User: What is the target, and where does the binder sit?

Target: MNKALIAIDFINDIVDAKGKIPSCAEQVKTHRVIDKANLAISWARNQHIPVIFVKVGFQDNYFAQPKHSPIFGKADQFGALNLSGWGTEFHCDLDVQPHDSVVIKPRVNPFYNTSLDAMLRANKIEQLYFCGVSTSWAIQSAVRDAHDRDYQVHLITDACASHSYEDHQASLAMLERLVTPHLAEEL

Starting binder: MRLTVSDGYRVARRDAEVRELILGYMSWIWVEAIVNEILAADPDVSPEELARRVRARIRELKREDEQ

Predicted complex (target, then binder):
């Protein structure tokens, strides 16, 4: 069955300490999550598995920003998640290559109002390997949505992080019945 | 001694007025963004002054929304 590796929201605003909303930066650093993601990416490239990077963000005018959202509603006032800025660039240590597909999502869920599902179906992808941030939000939504679309879901658990290690572990426990878990080194 | 970022977040979370100001208005993620801005600009800020500045910034955001 055809596979894809999907790396979600490893962008500076979220995973770099100098980002605007660096909620996962400490956990990503402490647990070397980018290094683990790069191991998974190297595995995918060696297996000729396509690597898809996902980022969340808004254009300069923030027209797609939901102003009433507790999560997104202040992005414009802080200059957060601006697609023209450093905050939505991928973390500098992440192994992104020019030919890799990039999906820009307007919300938490990478399937919501994006071409992700269309890309996967056009390439007859049936098995998804997720890594990224946060385990409690984007990964949680991605896994549950992928399951309901009849994908076989794999989760690279040490290449994910949340706001805290406790939240990360709680999120993994909620997802354990839906995923095949992996450690990046064991792929 | 300088506040860590985590100490700053705890100062803001324990402030009853901050909690009241954000109710129904914004997530704690934006309060944390405010704390980060204050600590970057003034690493030696006291906990009491940090809380005061967080409250002031939230009120400023509310005024901006009314315009």
């Amino acid at each position: 069955m055809n596979k894809a590796l999907i790396a979600i929201d490893f962008i500076n605003d979220i995973v770099d300490a100098k980002g605007k909303i660096p909620s996962c930066a400490e956990q990503v650093k402490t647990h070397r999550v980018i290094d683990k993601a790069n191991l998974a990416i190297s595995w995918a490239r060696n297996q000729h598995i396509p690597v898809i990077f996902v980022k969340v963000g808004f254009q300069d005018n923030y027209f797609a920003q939901p102003k009433h959202s507790p999560i997104f509603g202040k992005a414009d006032q802080f200059g957060a998640l601006n697609l023209s800025g450093w905050g939505t660039e991928f973390h500098c240590d992440l192994d992104v290559q020019p030919h890799d597909s990039v999906v820009i999502k307007p919300r938490v869920n990478p399937f919501y109002n994006t071409s992700l599902d269309a890309m996967l179906r056009a390439n007859k992808i049936e098995q998804l390997y997720f890594c990224g941030v946060s385990t409690s939000w984007a990964i949680q939504s991605a896994v549950r949505d992928a399951h309901d679309r009849d994908y076989q879901v794999h989760l690279i658990t040490d290449a994910c992080a949340s706001h805290s290690y406790e939240d990360h572990q709680a999120s993994l426990a909620m997802l354990e019945r839906l995923v095949t878990p992996h450690l990046a080194e064991e792929l | 001694m300088r506040l860590t970022v985590s100490d700053g977040y705890r100062v803001a979370r324990r402030d009853a007025e901050v909690r009241e100001l954000i109710l129904g208005y914004m997530s704690w993620i934006w309060v944390e963004a405010i704390v980060n801005e204050i600590l970057a600009a003034d690493p030696d800020v006291s906990p009491e002054e940090l809380a005061r500045r967080v409250r002031a910034r939230i009120r400023e955001l509310k005024r901006e929304d009314e315009q």

Reply: The target is an isochorismatase from Gammaproteobacteria. The 67-residue minibinder covers target Ile21 and a loop and helix spanning Pro70 to Ala80. Binder Trp30 nestles among these residues, while binder Asp65 forms a salt bridge with target Lys74. Every structure and outcome here is computed, and none is measured.

User: Binder Glu32, in helix 3, only grazes target His163. Does Glu32→Tyr weaken the interaction?

Reply: No, the predicted interaction tightens greatly. Tyrosine lies against target Ile21, Pro22 and Ser23, a largely nonpolar patch that probably suits a ring better than a carboxylate. Binder helix 1 also engages: Val5 meets target Pro22, while Ser6 and Arg10 reach target Glu26, the arginine through a salt bridge. This variant becomes the baseline.

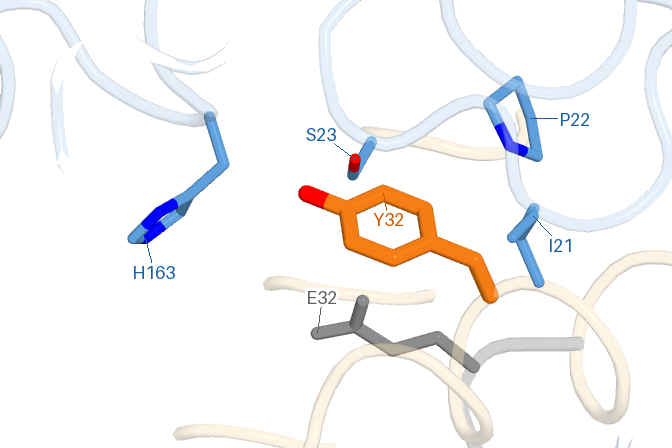
Glu32→Tyr beside target Ile21, Pro22, Ser23 and His163, with the old side chain gray, the new one orange and target residues blue. Dashes in these pictures mark polar contacts in a single prediction; the description keeps to bonds found in a majority of the models.

User: Is binding enhanced by Tyr32→Gly, at that same target patch?

Reply: No, predicted binding is greatly diminished. Glycine makes no lasting contact, and binder Val5 leaves target Pro22, suggesting that the ring anchors this region.

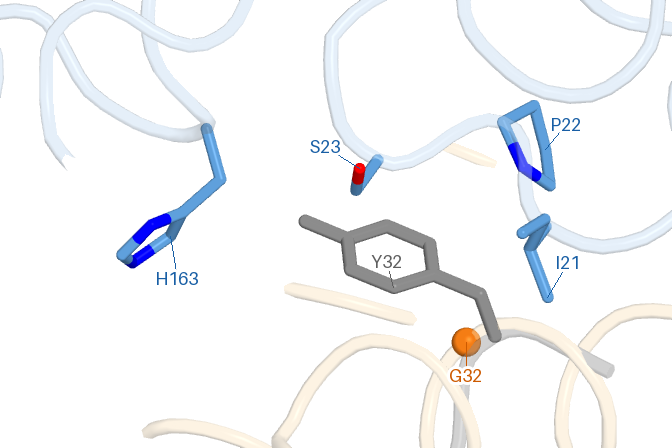
Tyr32→Gly beside target Ile21, Pro22, Ser23 and His163.

User: Binder Asn36, in helix 3, hydrogen-bonds to the backbone of target Gly19. Would Asn36→Gln strengthen the grip?

Reply: Yes, it strengthens modelled binding. Glutamine bonds to the target backbone at both Ala17 and Gly19 and touches Pro22, probably thanks to its extra reach. It joins the baseline.

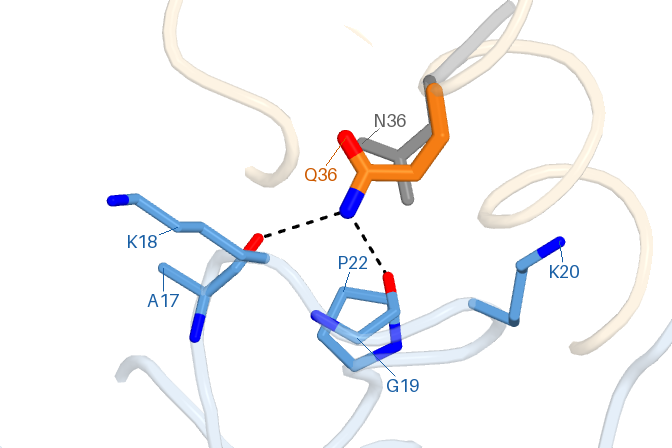
Asn36→Gln beside target Ala17, Gly19 and Pro22.

User: Binder Tyr32 covers the target's Pro22 patch, and Glu64 in helix 4 brushes target Gln77. Can I order Tyr32→Arg + Glu64→Met without worrying about losing binding?

Reply: No, binding is expected to drop sharply. Arginine keeps only target Pro22, methionine still just brushes Gln77, and binder helix 1 loses its hold on target Pro22 and Glu26. Losing the ring is a plausible cause, though this pair cannot separate the substitutions.

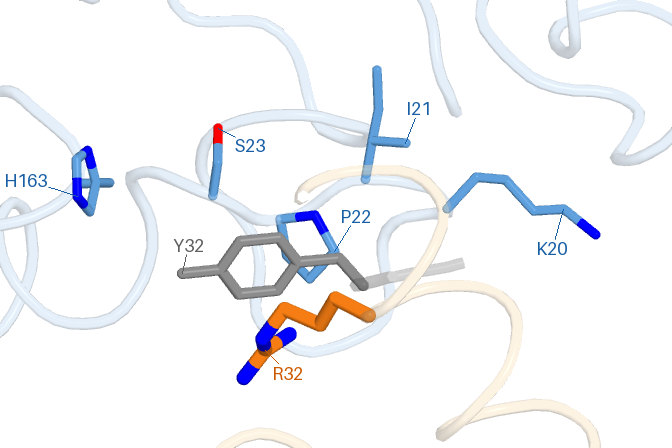
Tyr32→Arg beside target Ile21, Pro22 and Ser23.

User: Binder Glu37, in helix 3, rests against target Phe78. Does Glu37→Leu weaken the interaction?

Reply: Yes, the predicted weakening is large. Leucine still meets Phe78, so that contact does not explain it. Binder Val5 and Ile29 lose target Pro22 and Ile21 respectively, which may reflect a shift in how the binder sits.

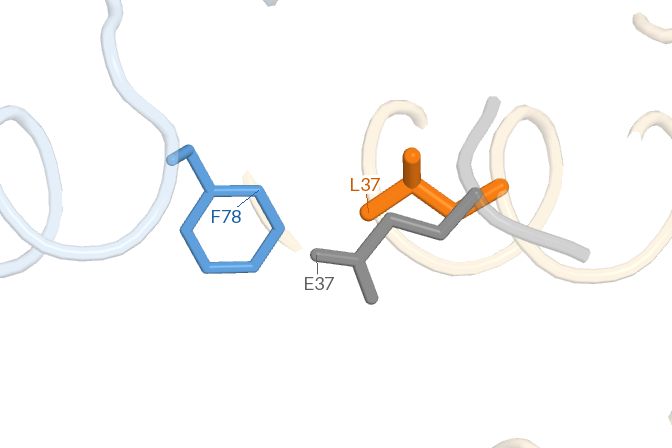
Glu37→Leu beside target Phe78.

User: Binder Gln36 bonds to target Ala17 and Gly19 and touches Pro22. Is binding enhanced by Gln36→Val?

Reply: No, computed binding is diminished. Valine retains Pro22, but its side chain cannot hydrogen-bond, which likely accounts for the loss. The backbone bond between binder Ser27 and target Pro70 also disappears.

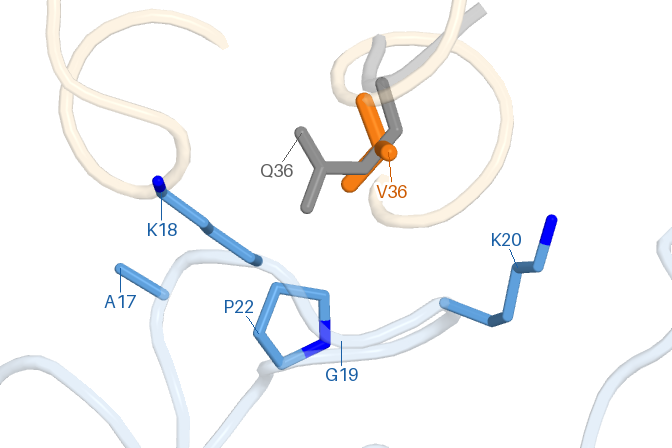
Gln36→Val beside target Ala17, Gly19 and Pro22.

User: Binder Val5, in helix 1, leans on target Pro22. Would Val5→Thr strengthen the grip?

Reply: No, the modelled grip weakens. Threonine touches the same proline, so the contacts offer no explanation. Possibly a hydroxyl suits that nonpolar ring less than a methyl does.

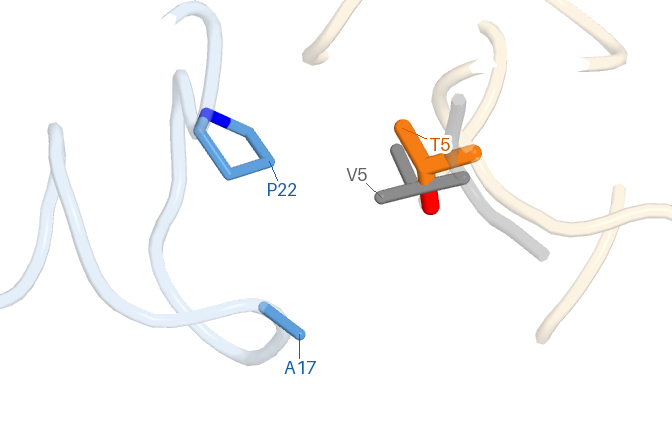
Val5→Thr beside target Ala17 and Pro22.

User: Binder loop residue Tyr25 lies against target Lys74 and hydrogen-bonds to it. Can I order Tyr25→Gln without risking binding?

Reply: No, binding is predicted to drop. Glutamine has no stable contact with the target. The broad ring probably supports lysine's long side chain better than a flexible amide can.

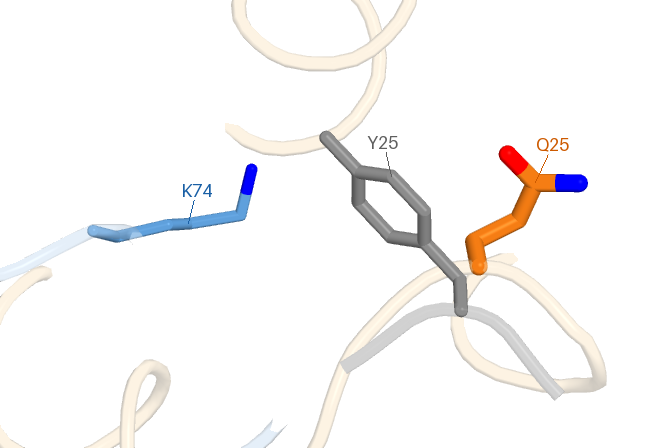
Tyr25→Gln beside target Lys74.

User: Binder Tyr9, in helix 1, touches target His163, and binder Tyr32 covers the Pro22 patch. Does Tyr9→Arg + Tyr32→Phe weaken the interaction?

Reply: Yes, it weakens the computed interaction. Phenylalanine preserves the contacts with target Ile21, Pro22 and Ser23, while arginine scarcely reaches His163. Either the lost ring at binder position 9 or the missing hydroxyl at 32 could be responsible.

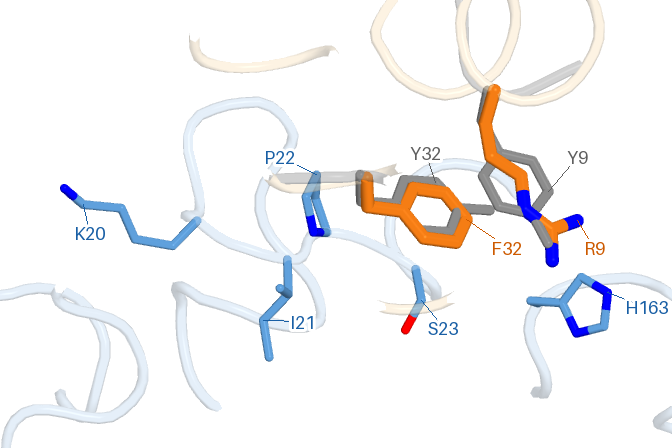
Tyr9→Arg + Tyr32→Phe beside target Ile21, Pro22, Ser23 and His163.

User: Is binding enhanced by Tyr32→Arg alone, replacing the ring on target Ile21, Pro22 and Ser23?

Reply: No, it is greatly diminished in the prediction. Arginine only skims Pro22, and binder helix 1 again lets go of target Pro22 and Glu26. This substitution therefore suffices for a large loss without Glu64→Met. The patch seems to need an aromatic face more than mere bulk.

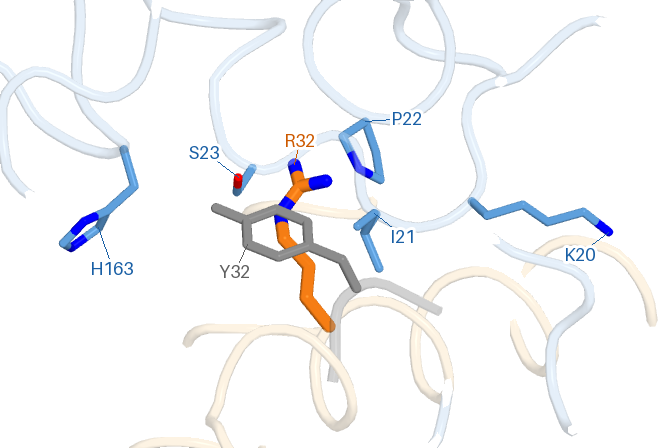
Tyr32→Arg beside target Ile21, Pro22, Ser23 and His163.

User: Binder loop residue Met26 contacts target Lys74. Would Met26→Tyr strengthen the grip?

Reply: No, the grip is expected to weaken. The new tyrosine touches Lys74, but binder Tyr25 loses that lysine and binder Trp30 loses target Ala80. The bulkier ring may displace its neighbors.

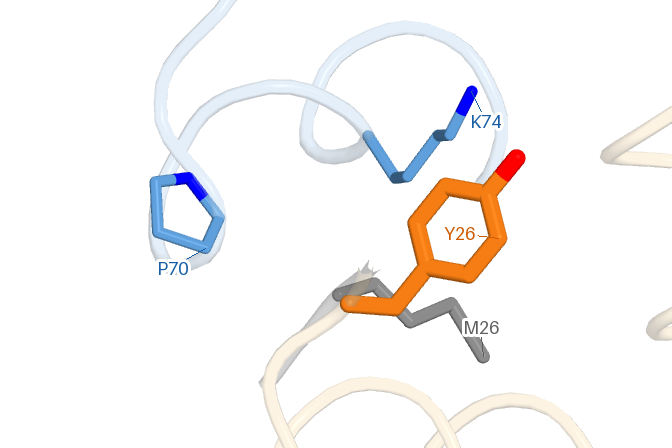
Met26→Tyr beside target Pro70 and Lys74.

User: Binder loop residue Ser27 touches target Pro70 and Ile71, sharing a backbone hydrogen bond with the proline. Binder Ala33, in helix 3, touches target Phe78. Can I order Ser27→Thr + Ala33→Thr without losing binding?

Reply: No, predicted binding falls steeply. The threonines keep those contacts and add hydrogen bonds to the target backbone at Pro70 and Lys20. However, binder Val5, Ile29 and Trp30 lose target Pro22, Ile21 and Phe72 respectively. Branching may disturb a close fit, though neither substitution can be singled out.

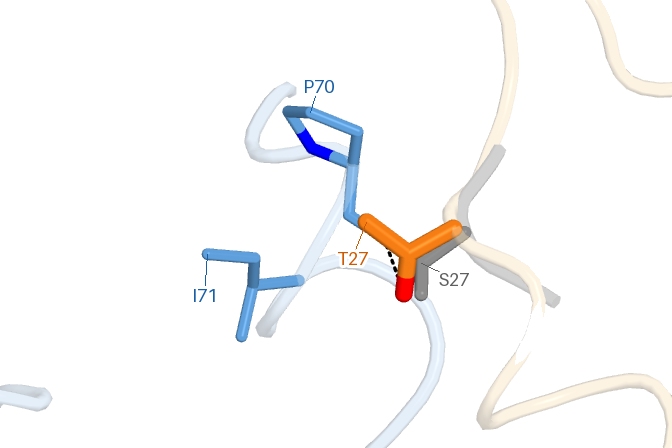
Ser27→Thr beside target Pro70 and Ile71.

User: Binder Leu61, in helix 4, sits against target Phe78. Does Leu61→Gly weaken the interaction?

Reply: Yes, the modelled interaction is much weaker. Glycine loses Phe78, and binder Ser27 loses its backbone bond to target Pro70. Lost hydrophobic contact and a more flexible helix could both contribute.

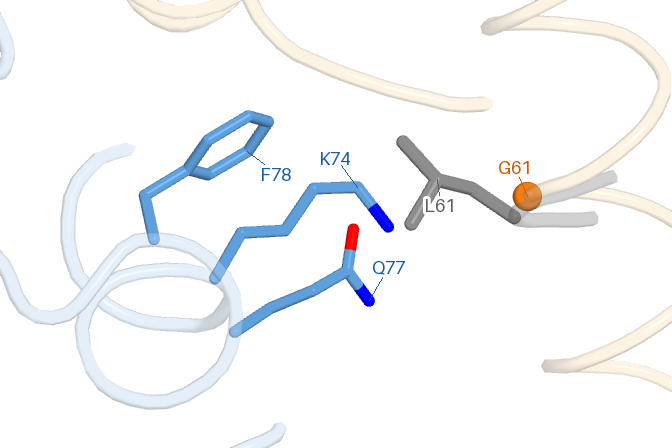
Leu61→Gly beside target Lys74, Gln77 and Phe78.

User: Binder Ser27 meets target Pro70 and Ile71, while Leu50 in binder helix 4 has no persistent target contact. Is binding enhanced by Ser27→Asp + Leu50→Ala?

Reply: Yes, predicted binding is enhanced. Aspartate keeps serine's contacts, alanine stays off the interface, and binder Ile29 gains target Ser23. These contacts do not clearly explain the gain, and neither substitution can take sole credit. Both enter the baseline.

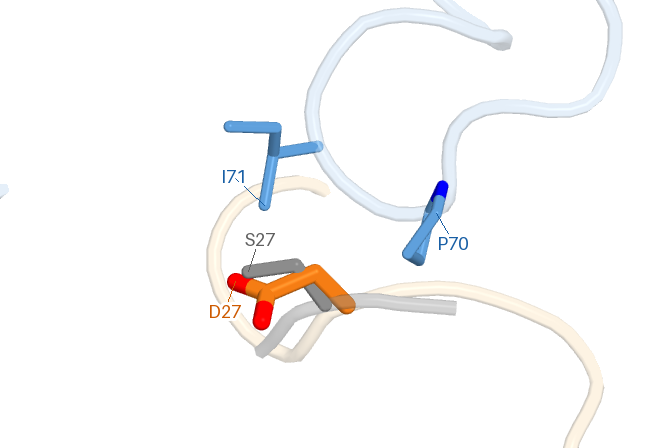
Ser27→Asp beside target Pro70 and Ile71.

User: Binder Gln36 bonds to target Ala17 and Gly19, and Asp65 in helix 4 pairs with target Lys74. Would Gln36→Met + Asp65→Glu strengthen the grip?

Reply: No, the computed grip weakens. Glutamate preserves the salt bridge, while methionine trades the hydrogen bonds for contact with target Lys18 and Pro22. That trade echoes Gln36→Val and may be the cause, although Asp65→Glu could contribute.

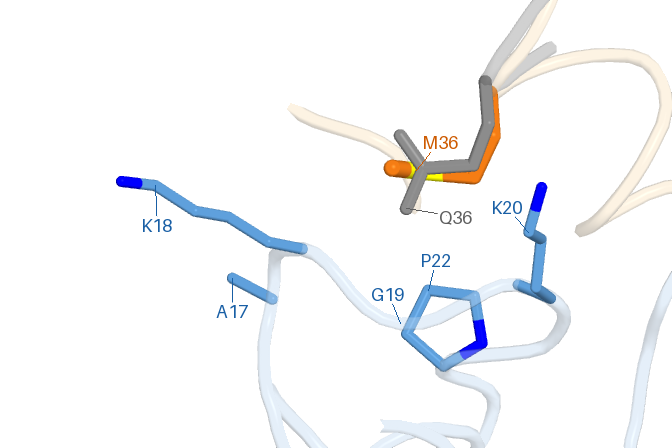
Gln36→Met beside target Ala17, Lys18, Gly19 and Pro22.

User: Which design comes out best overall?

Reply: The baseline carrying Ser27→Asp + Glu32→Tyr + Asn36→Gln + Leu50→Ala. It is predicted to bind far better than the start, and its interface is modelled with confidence.

Final binder: MRLTVSDGYRVARRDAEVRELILGYMDWIWVYAIVQEILAADPDVSPEEAARRVRARIRELKREDEQ

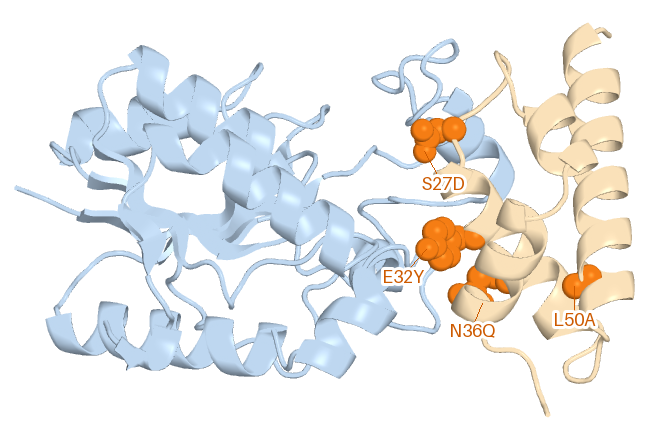
The whole final complex, with the target pale blue, the binder pale orange and side chains that differ from the start as orange spheres.

User: What does this target want from a binder?

Reply: The predictions favor tyrosine at binder position 32 over target Ile21, Pro22 and Ser23, nonpolar Val5 alongside, and glutamine at 36 to reach the target backbone at Ala17 and Gly19. Around target Phe78, they favor hydrophobic Leu61 and prefer Glu37 to leucine. At target Lys74, they favor aromatic Tyr25 beside flexible Met26. Binder Asp27 and Ala50 are supported only as a pair.

The best model also retains binder Trp30 at the center and salt bridges from binder Arg10 and Asp65 to target Glu26 and Lys74, though no variant isolates their value.

The predictions argue against glycine at binder position 32 or 61, charge at 32, nonpolar side chains at 36, and threonines at 27 and 33 together. Added contacts appear to help only when the surrounding fit survives.